Biochemist: A phenylalanine on a helix stands out at this site on our target, a PIN domain-containing protein from Bacteroidota. The binder is an antibody Fv, numbered sequentially along each chain.

The target: MVLDTNLVIGYIRRGQSLPTRAIISVIVAAELEAFALKADWGYQKVYVMRTIFERFPPISISEELIPTYAFLDAYSQGKLKETPLLPGVSARNMGKNDLWLAATALYFDEELHTADNDFDHLHGAGVLVVKSV

The starting design: VH: DVQLQESGPSLVKPSQTLSLTCSVTGDSVSIRRWSWIRKFPGNRLEYMGYVNTPFLYFYNPSLKSRISITRDTSKNQYYLDLNSVTTEDTATYYCANLRNNYWGQGTLVTVSA VL: DIVLTQSPATLSVTPGNSVSLSCRASQSISDNLHWYQQKSHESPRLLIKAADVLASGIPSRFSGSGSGTDFTLSINSVETEDFGMYFCQQSKTKNPTFGGGTKLEIK

Modelled complex:
């Protein structure tokens, strides 16, 4: 399962272990490192974050993801005639990090776990979006 | 409930194209990874390939360029085309979605002169 | 491609006894291994997903274990309905491959 950054922050703040099948994108790792600096995390939280990266080595973005990224971006903006947005779904311009995360999940056939509503329309594109609290 | 149903010829001559249809009910063919899998005499299973989106697909290298998997979202169907068949292509063919554990009942295709 | 080697090819067992089936991967697949049962004239039936997670509706006498390259399917107290073929399948790579199968038959 691919986790978004906010879920990983939540696990760290609650002192909870990540699910054993968690996948950490390098995008999430970068955002988490930046968040730790901006939030001025103490030694203990930074140590937990580093331990997470040791147990779940961040996966890189590869060129194989490029067509999937482009598909999700065009789909989200309603620009694909063959795969239009579902009825009642408005076009949107997704954040680039969110697009990479969704592309990772779709390409590897993994669930994308998030508490964010920004991924909700991607069910219509075949992304396995799982909403978490 | 999601149901998958294979249809097509049960007998195909060598050198012809084997064409099968999978009809999907209860789910959309446009939003999932849809696969073809075959079982040879002797109970060996082979994953043939999948289609997900128009550009997100995979074909088993063992089938080289003989295989094509396509879909028709208006009919909610996806298709297998296997070119230049030989008697070694005799098998039971299944349409499937492995992640959601959807399987068709299978269709036996015999390749014989 | 990842080769999955199942052993034994055939396993004879008296109902009520327990058995273990082996699947070995040619390279690490972490926990990306799934177990299927297939009886004559039926479609494959998912038993275990992700090495050790029991699929919905599968009896608890089935269990899976392993990680990396070595995986085991265990059946506690084999019942007559359990006889048939058992296949492992990996989902680590874009070419999902199947093992050669283990036939479970009555002794």
């Amino acid at each position: 399962m691919v986790l978004d950054t906010n879920l990983v922050i939540g696990y760290i703040r609650r002192g909870q272990s990540l699910p054993t099948r968690a996948i950490i994108s390098v995008i999430v790792a970068a955002e988490l490192e930046a968040f730790a600096l901006k939030a001025d995390w103490g030694y203990q939280k930074v140590y937990v974050m580093r331990t997470i990266f040791e147990r779940f080595p961040p996966i890189s973005i590869s060129e194989e993801l490029i067509p999937t990224y482009a598909f999700l971006d065009a789909y989200s903006q309603g620009k694909l005639k063959e795969t239009p947005l579902l009825p009642g779904v408005s076009a949107r311009n997704m954040g680039k990090n969110d697009l990479w995360l969704a592309a990772t999940a779709l390409y590897f056939d993994e669930e994308l776990h998030t508490a964010d509503n920004d991924f909700d329309h991607l069910h219509g594109a075949g992304v396995l979006v799982v909403k978490s609290v | 409930d999601v149901q998958l149903q294979e249809s097509g010829p049960s007998l195909v001559k060598p050198s012809q194209t084997l064409s099968l249809t999978c009809s999907v009910t209860g789910d959309s063919v446009s939003i999932r990874r849809w696969s073809w899998i075959r079982k040879f005499p002797g109970n060996r299973l082979e994953y043939m390939g999948y289609v997900n989106t128009p550009f997100l697909y995979f074909y088993n290298p063992s089938l080289k360029s003989r295989i094509s998997i396509t879909r028709d979202t208006s009919k909610n169907q996806y298709y297998l085309d296997l070119n230049s068949v030989t008697t070694e292509d005799t098998a039971t063919y299944y349409c499937a979605n492995l992640r959601n554990n959807y399987w068709g009942q299978g269709t036996l295709v015999t390749v014989s002169a | 491609d990842i080769v999955l080697t199942q052993s034994p090819a055939t396993l004879s067992v008296t109902p009520g006894n327990s058995v273990s089936l082996s699947c070995r991967a040619s390279q690490s697949i972490s926990d990306n291994l799934h177990w299927y049962q297939q009886k004559s004239h039926e479609s494959p039936r998912l038993l275990i997903k992700a090495a050790d997670v029991l699929a919905s509706g599968i009896p608890s006498r089935f269990s899976g274990s392993g990680s990396g390259t070595d995986f085991t399917l265990s059946i506690n107290s084999v019942e007559t309905e359990d006889f048939g073929m058992y296949f492992c399948q990996q989902s680590k790579t874009k070419n999902p491959t199947f093992g050669g199968g283990t036939k479970l038959e009555i002794k």

Structural biologist: Every structure and binding verdict here comes from computation, not measurement.

Biochemist: Will the target be bound less tightly after VH V29I, in CDR-H1?

Structural biologist: No, about equally tightly, by prediction. Neither version docks convincingly, so there are no contacts to interpret. Valine stays.

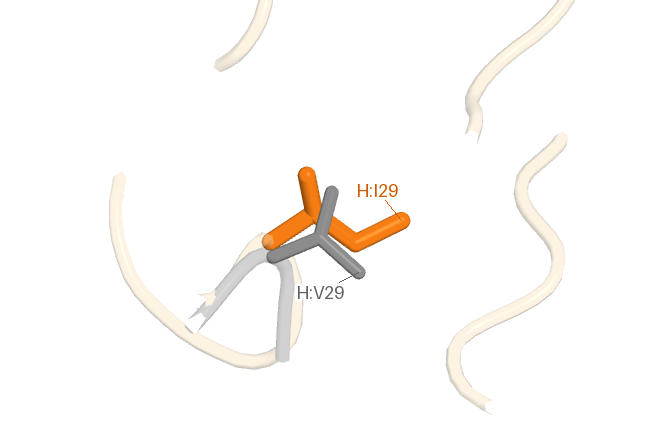
VH V29I, with no target residue near enough to draw; close-ups show old side chains gray, new ones orange and target residues blue. These views use one predicted model apiece and draw its polar contacts as dashes; the text goes by what most predictions agree on, which may be fewer bonds.

Biochemist: Does VH F55Y, in CDR-H2, gain or lose affinity?

Structural biologist: It gains predicted affinity. A credible pose emerges, with the tyrosine against target F71, that helical phenylalanine. The added hydroxyl may suit a partly exposed position while preserving aromatic packing. This candidate becomes the template for further substitutions.

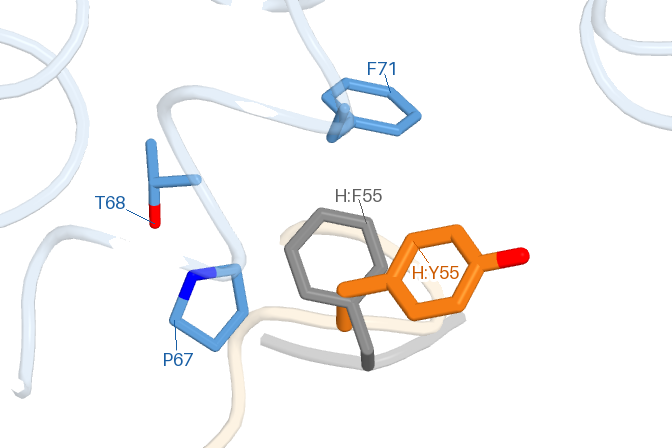
VH F55Y beside target P67, T68 and F71.

Biochemist: Is binding impaired by VH I31L/R33K/T53Y with VL D31E?

Structural biologist: Yes, severely, in the model, and no reliable pose remains. In the template, which stands, VH I31 rests on target G124, VH T53 meets target F71, and VL D31 pairs with target R21. VH R33 hydrogen-bonds to the backbone of target L106 and Y107 and lies against D109. No single substitution can be blamed.

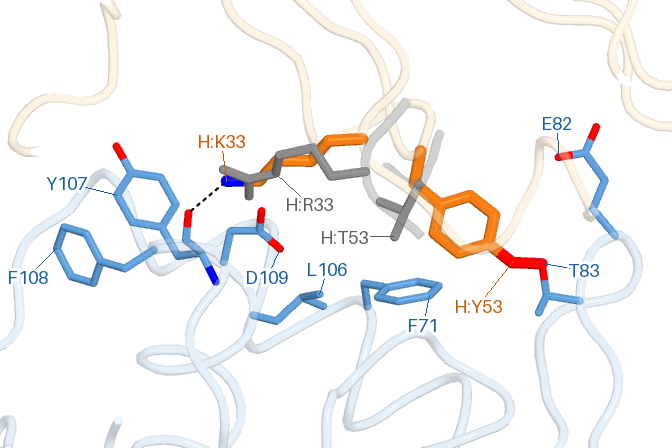
VH R33K/T53Y with target F71, L106, Y107 and D109.

Biochemist: Up, down or flat: binding after VH S30E?

Structural biologist: Sharply down, as computed, so serine stays. It only grazes target G124, A125 and G126, yet with glutamate the docking becomes uncertain. A longer, charged side chain may fit poorly so near that backbone.

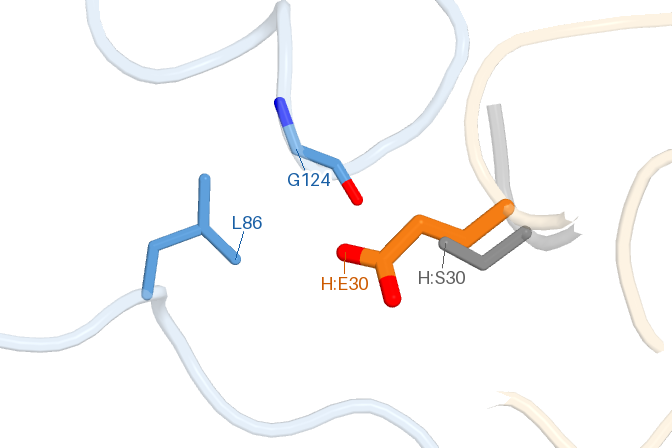
VH S30E near target L86 and G124.

Biochemist: How should VH T53I rank against the template?

Structural biologist: Above it in predicted binding, and it carries forward. Isoleucine keeps the contact with target F71 and adds T68. Elsewhere, VH I31 gains packing with target A125 and VL D31 with target R21, while VH R33 and L56 lose contacts with target L106. Broader nonpolar packing may help in this background.

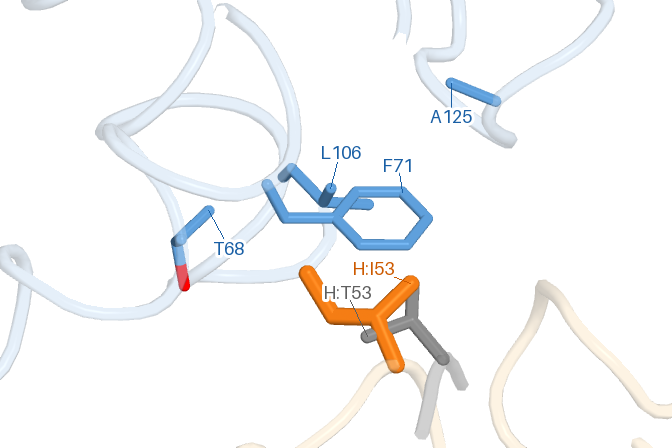
VH T53I among target T68, F71, L106 and A125.

Biochemist: Will the target be held less tightly after VH R33Q?

Structural biologist: Yes, far less tightly, the prediction says, with no dependable pose. This CDR-H1 arginine bonds to the backbone of target Y107 and lies against acidic D109. Glutamine probably lacks the necessary reach and charge. Arginine stays.

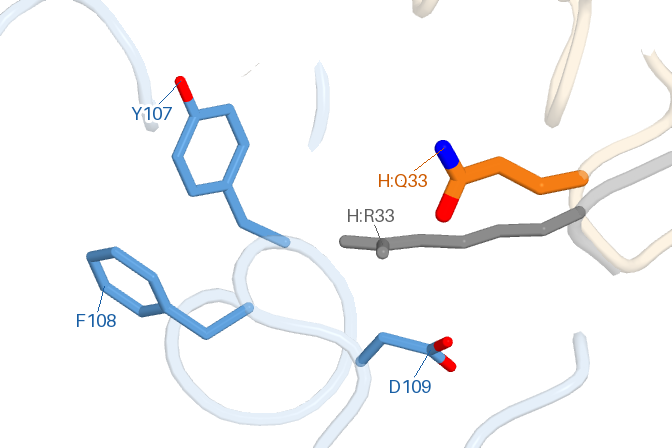
VH R33Q beside target Y107, F108 and D109.

Biochemist: Does VH R33K/I53V with VL I29V/S30N gain or lose affinity?

Structural biologist: It loses much of its predicted affinity, cannot be placed reliably, and is dropped. Neither VL position steadily touches the target in the template. Lysine lacks arginine's branched hydrogen-bonding head, and valine offers target T68 and F71 less surface, but these possible causes are entangled.

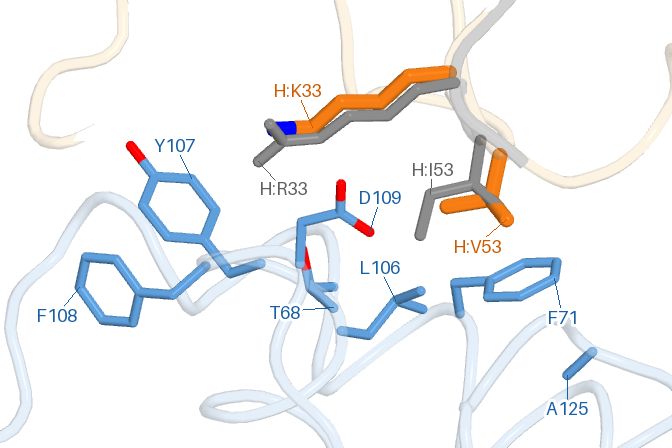
VH R33K/I53V with target T68, F71, Y107 and D109.

Biochemist: Is binding impaired by VH S30A/I31L/N101G with VL A55E?

Structural biologist: Not at all; modelled binding is enhanced, and all four enter the template. VH position 30 trades a faint touch on target E82 and T83 for one on A125. VH position 31 shifts from target A125 to G124, keeping G126. The other two make no steady contact before or after. Meanwhile, VH R33 regains its bond to target L106, and VH R99 forms a salt bridge with target E111. The loops may settle better, but the credit belongs to the set.

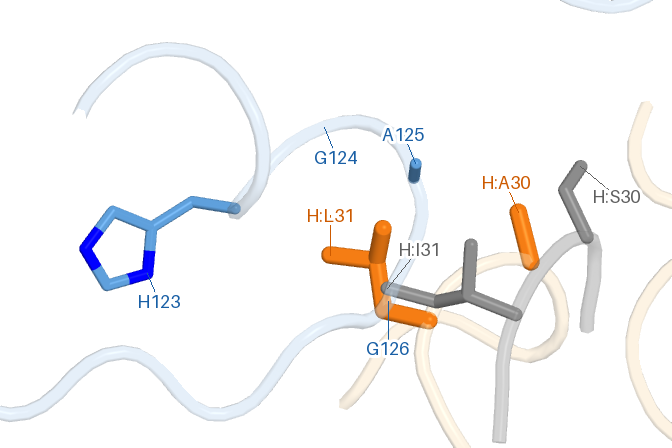
VH S30A/I31L near target G124, A125 and G126, with the old binder laid onto the new pose.

Biochemist: Is binding up, down or flat after VH N52Q/I53T with VL D31T?

Structural biologist: Up, by prediction, making this the template. VH Q52 packs against target L106, which the shorter asparagine only brushes. Threonine at VH 53 keeps target F71 but gives up T68 and L106, and VL T31 forfeits the salt bridge to target R21.

Elsewhere, VH P54 moves from target F71 to E82, VH Y55 picks up target F71, and framework VH R71 pairs with target E82, while VH R99 loses target E111. The gains apparently outweigh the losses, though no substitution is isolated.

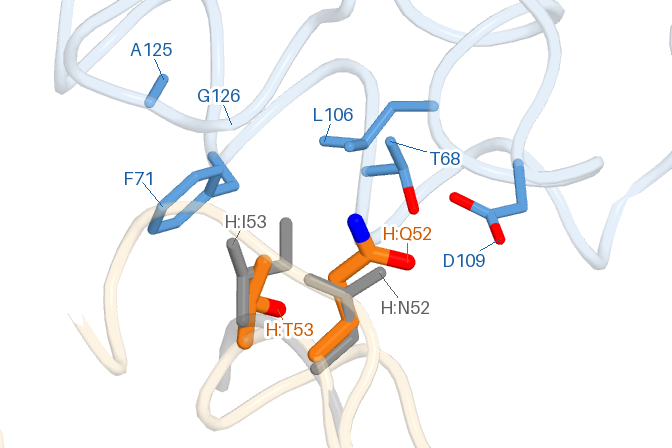
VH N52Q/I53T with target T68, F71 and L106.

Biochemist: Where does VH L31I/R33Y/Y55L with VL K94T rank?

Structural biologist: Far below the template in computed binding, with no trustworthy pose, so it is discarded. It alters the residue on target G124 and removes the backbone-bonding arginine, the ring against target F71, and the CDR-L3 lysine paired with target E64. Any of these could contribute.

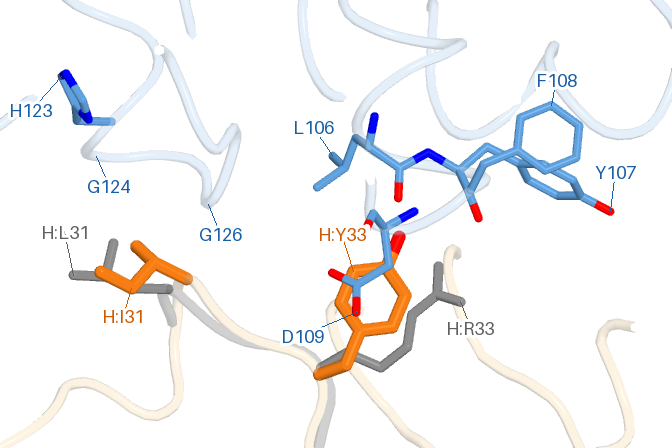
VH L31I/R33Y laid onto the earlier pose, near target L106, Y107, D109 and G124.

Biochemist: Will the target be bound less tightly after VH T53V?

Structural biologist: Yes, less tightly in the model, so threonine stays. Both residues touch target F71, but VH Q52 loses target L106, VH Y55 loses target F71, and VH P54 slips from target E82 to F71. VH R99 does regain target E111. Since isoleucine helps earlier, the preference here probably depends on the neighbours rather than on hydrophobicity alone.

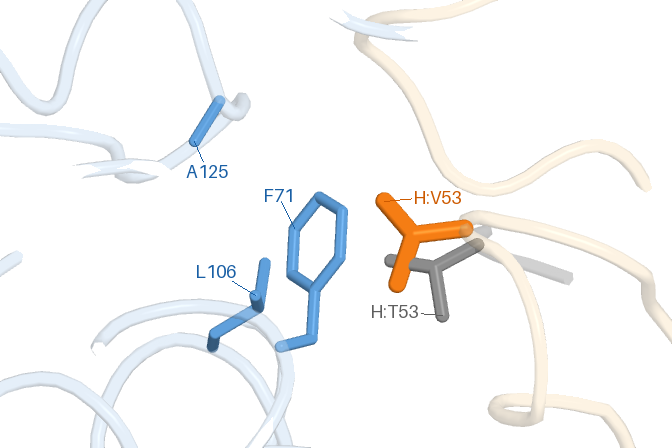
VH T53V beside target F71, L106 and A125.

Biochemist: Does VH P54F gain or lose affinity against the template?

Structural biologist: It loses predicted affinity, and proline stays. Proline sits against target E82, which phenylalanine merely skims. VH Q52 also loses target L106, and VH R71 loses its bonds to target E82 and T83. Proline's compact, rigid ring may hold CDR-H2 in shape.

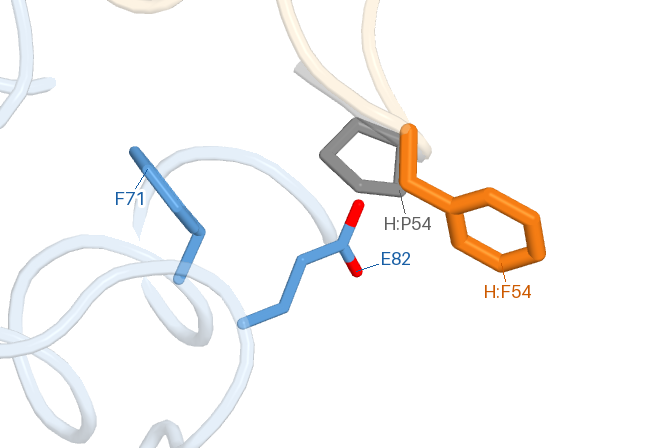
VH P54F near target F71 and E82.

Biochemist: Is binding impaired by VH R33I?

Structural biologist: Yes, heavily, as predicted, and the template stands. Isoleucine still touches target D109, but its side chain cannot hydrogen-bond to L106 and Y107. The pose shifts: VH L31, L56 and R71 lose target G124, Y107 and E82, respectively. VH Q52 bonds to the target L106 backbone and VH Y55 reaches target L80 and E82, evidently without compensating.

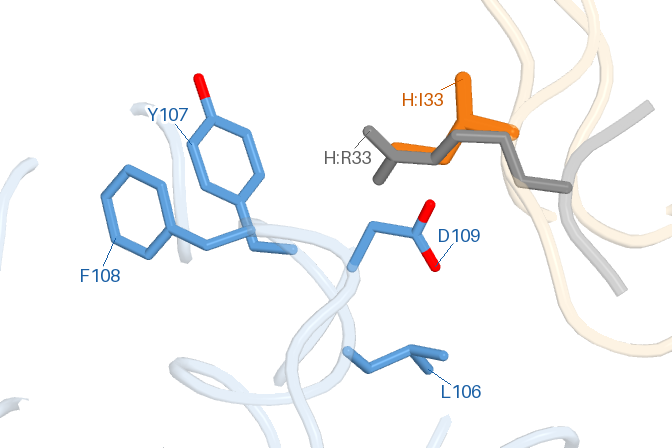
VH R33I beside target L106, Y107 and D109.

Biochemist: Up, down or flat: VH R33Q on this template?

Structural biologist: Far down in predicted binding, again without a convincing pose, so arginine stays. The newer contacts seem unable to replace its hold on target L106, Y107 and D109.

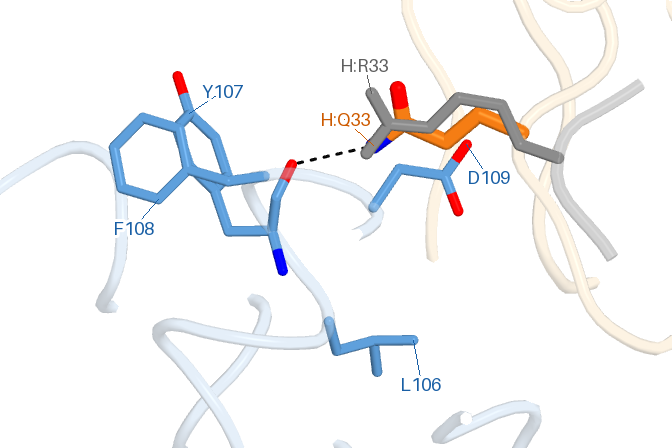
VH R33Q with target L106, Y107 and D109.

Biochemist: Which candidate is best overall?

Structural biologist: The one carrying VH S30A/I31L/N52Q/F55Y/N101G and VL D31T/A55E. Its predicted binding is far better than the starting design's, and its interface is modelled with confidence.

Its sequence: VH: DVQLQESGPSLVKPSQTLSLTCSVTGDSVALRRWSWIRKFPGNRLEYMGYVQTPYLYFYNPSLKSRISITRDTSKNQYYLDLNSVTTEDTATYYCANLRNGYWGQGTLVTVSA VL: DIVLTQSPATLSVTPGNSVSLSCRASQSISTNLHWYQQKSHESPRLLIKAADVLESGIPSRFSGSGSGTDFTLSINSVETEDFGMYFCQQSKTKNPTFGGGTKLEIK

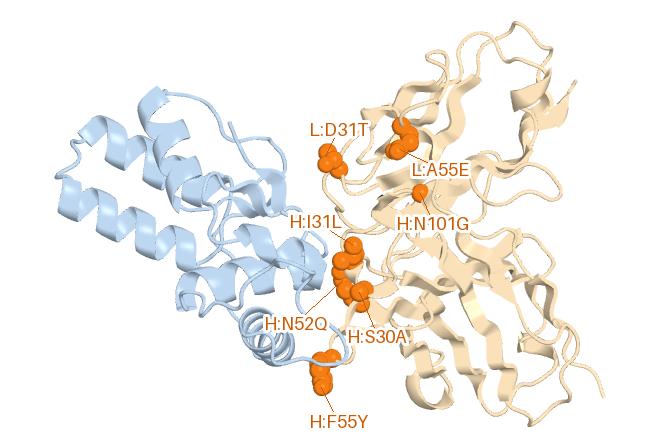
The whole final complex, target pale blue and binder pale orange, with side chains that differ from the start as orange spheres.

Biochemist: What does this target want from a binder?

Structural biologist: The predictions favor arginine at VH 33, bonding to the backbone of target L106 and Y107 beside D109. They favor close CDR-H2 packing: VH Y55 and compact T53 on target F71, VH P54 on target E82, and VH Q52 and L56 on target L106. Aliphatic VH L31 covers target G124.

Complementary charges surround this patch, though none is tested alone: VH R71 with target E82, VH R99 with target D109, VL D52 with target R21, and VL K94 with target E64.

The predictions argue against glutamate at VH 30, phenylalanine at VH 54, valine at VH 53 in the final background and, most consistently, replacing VH R33.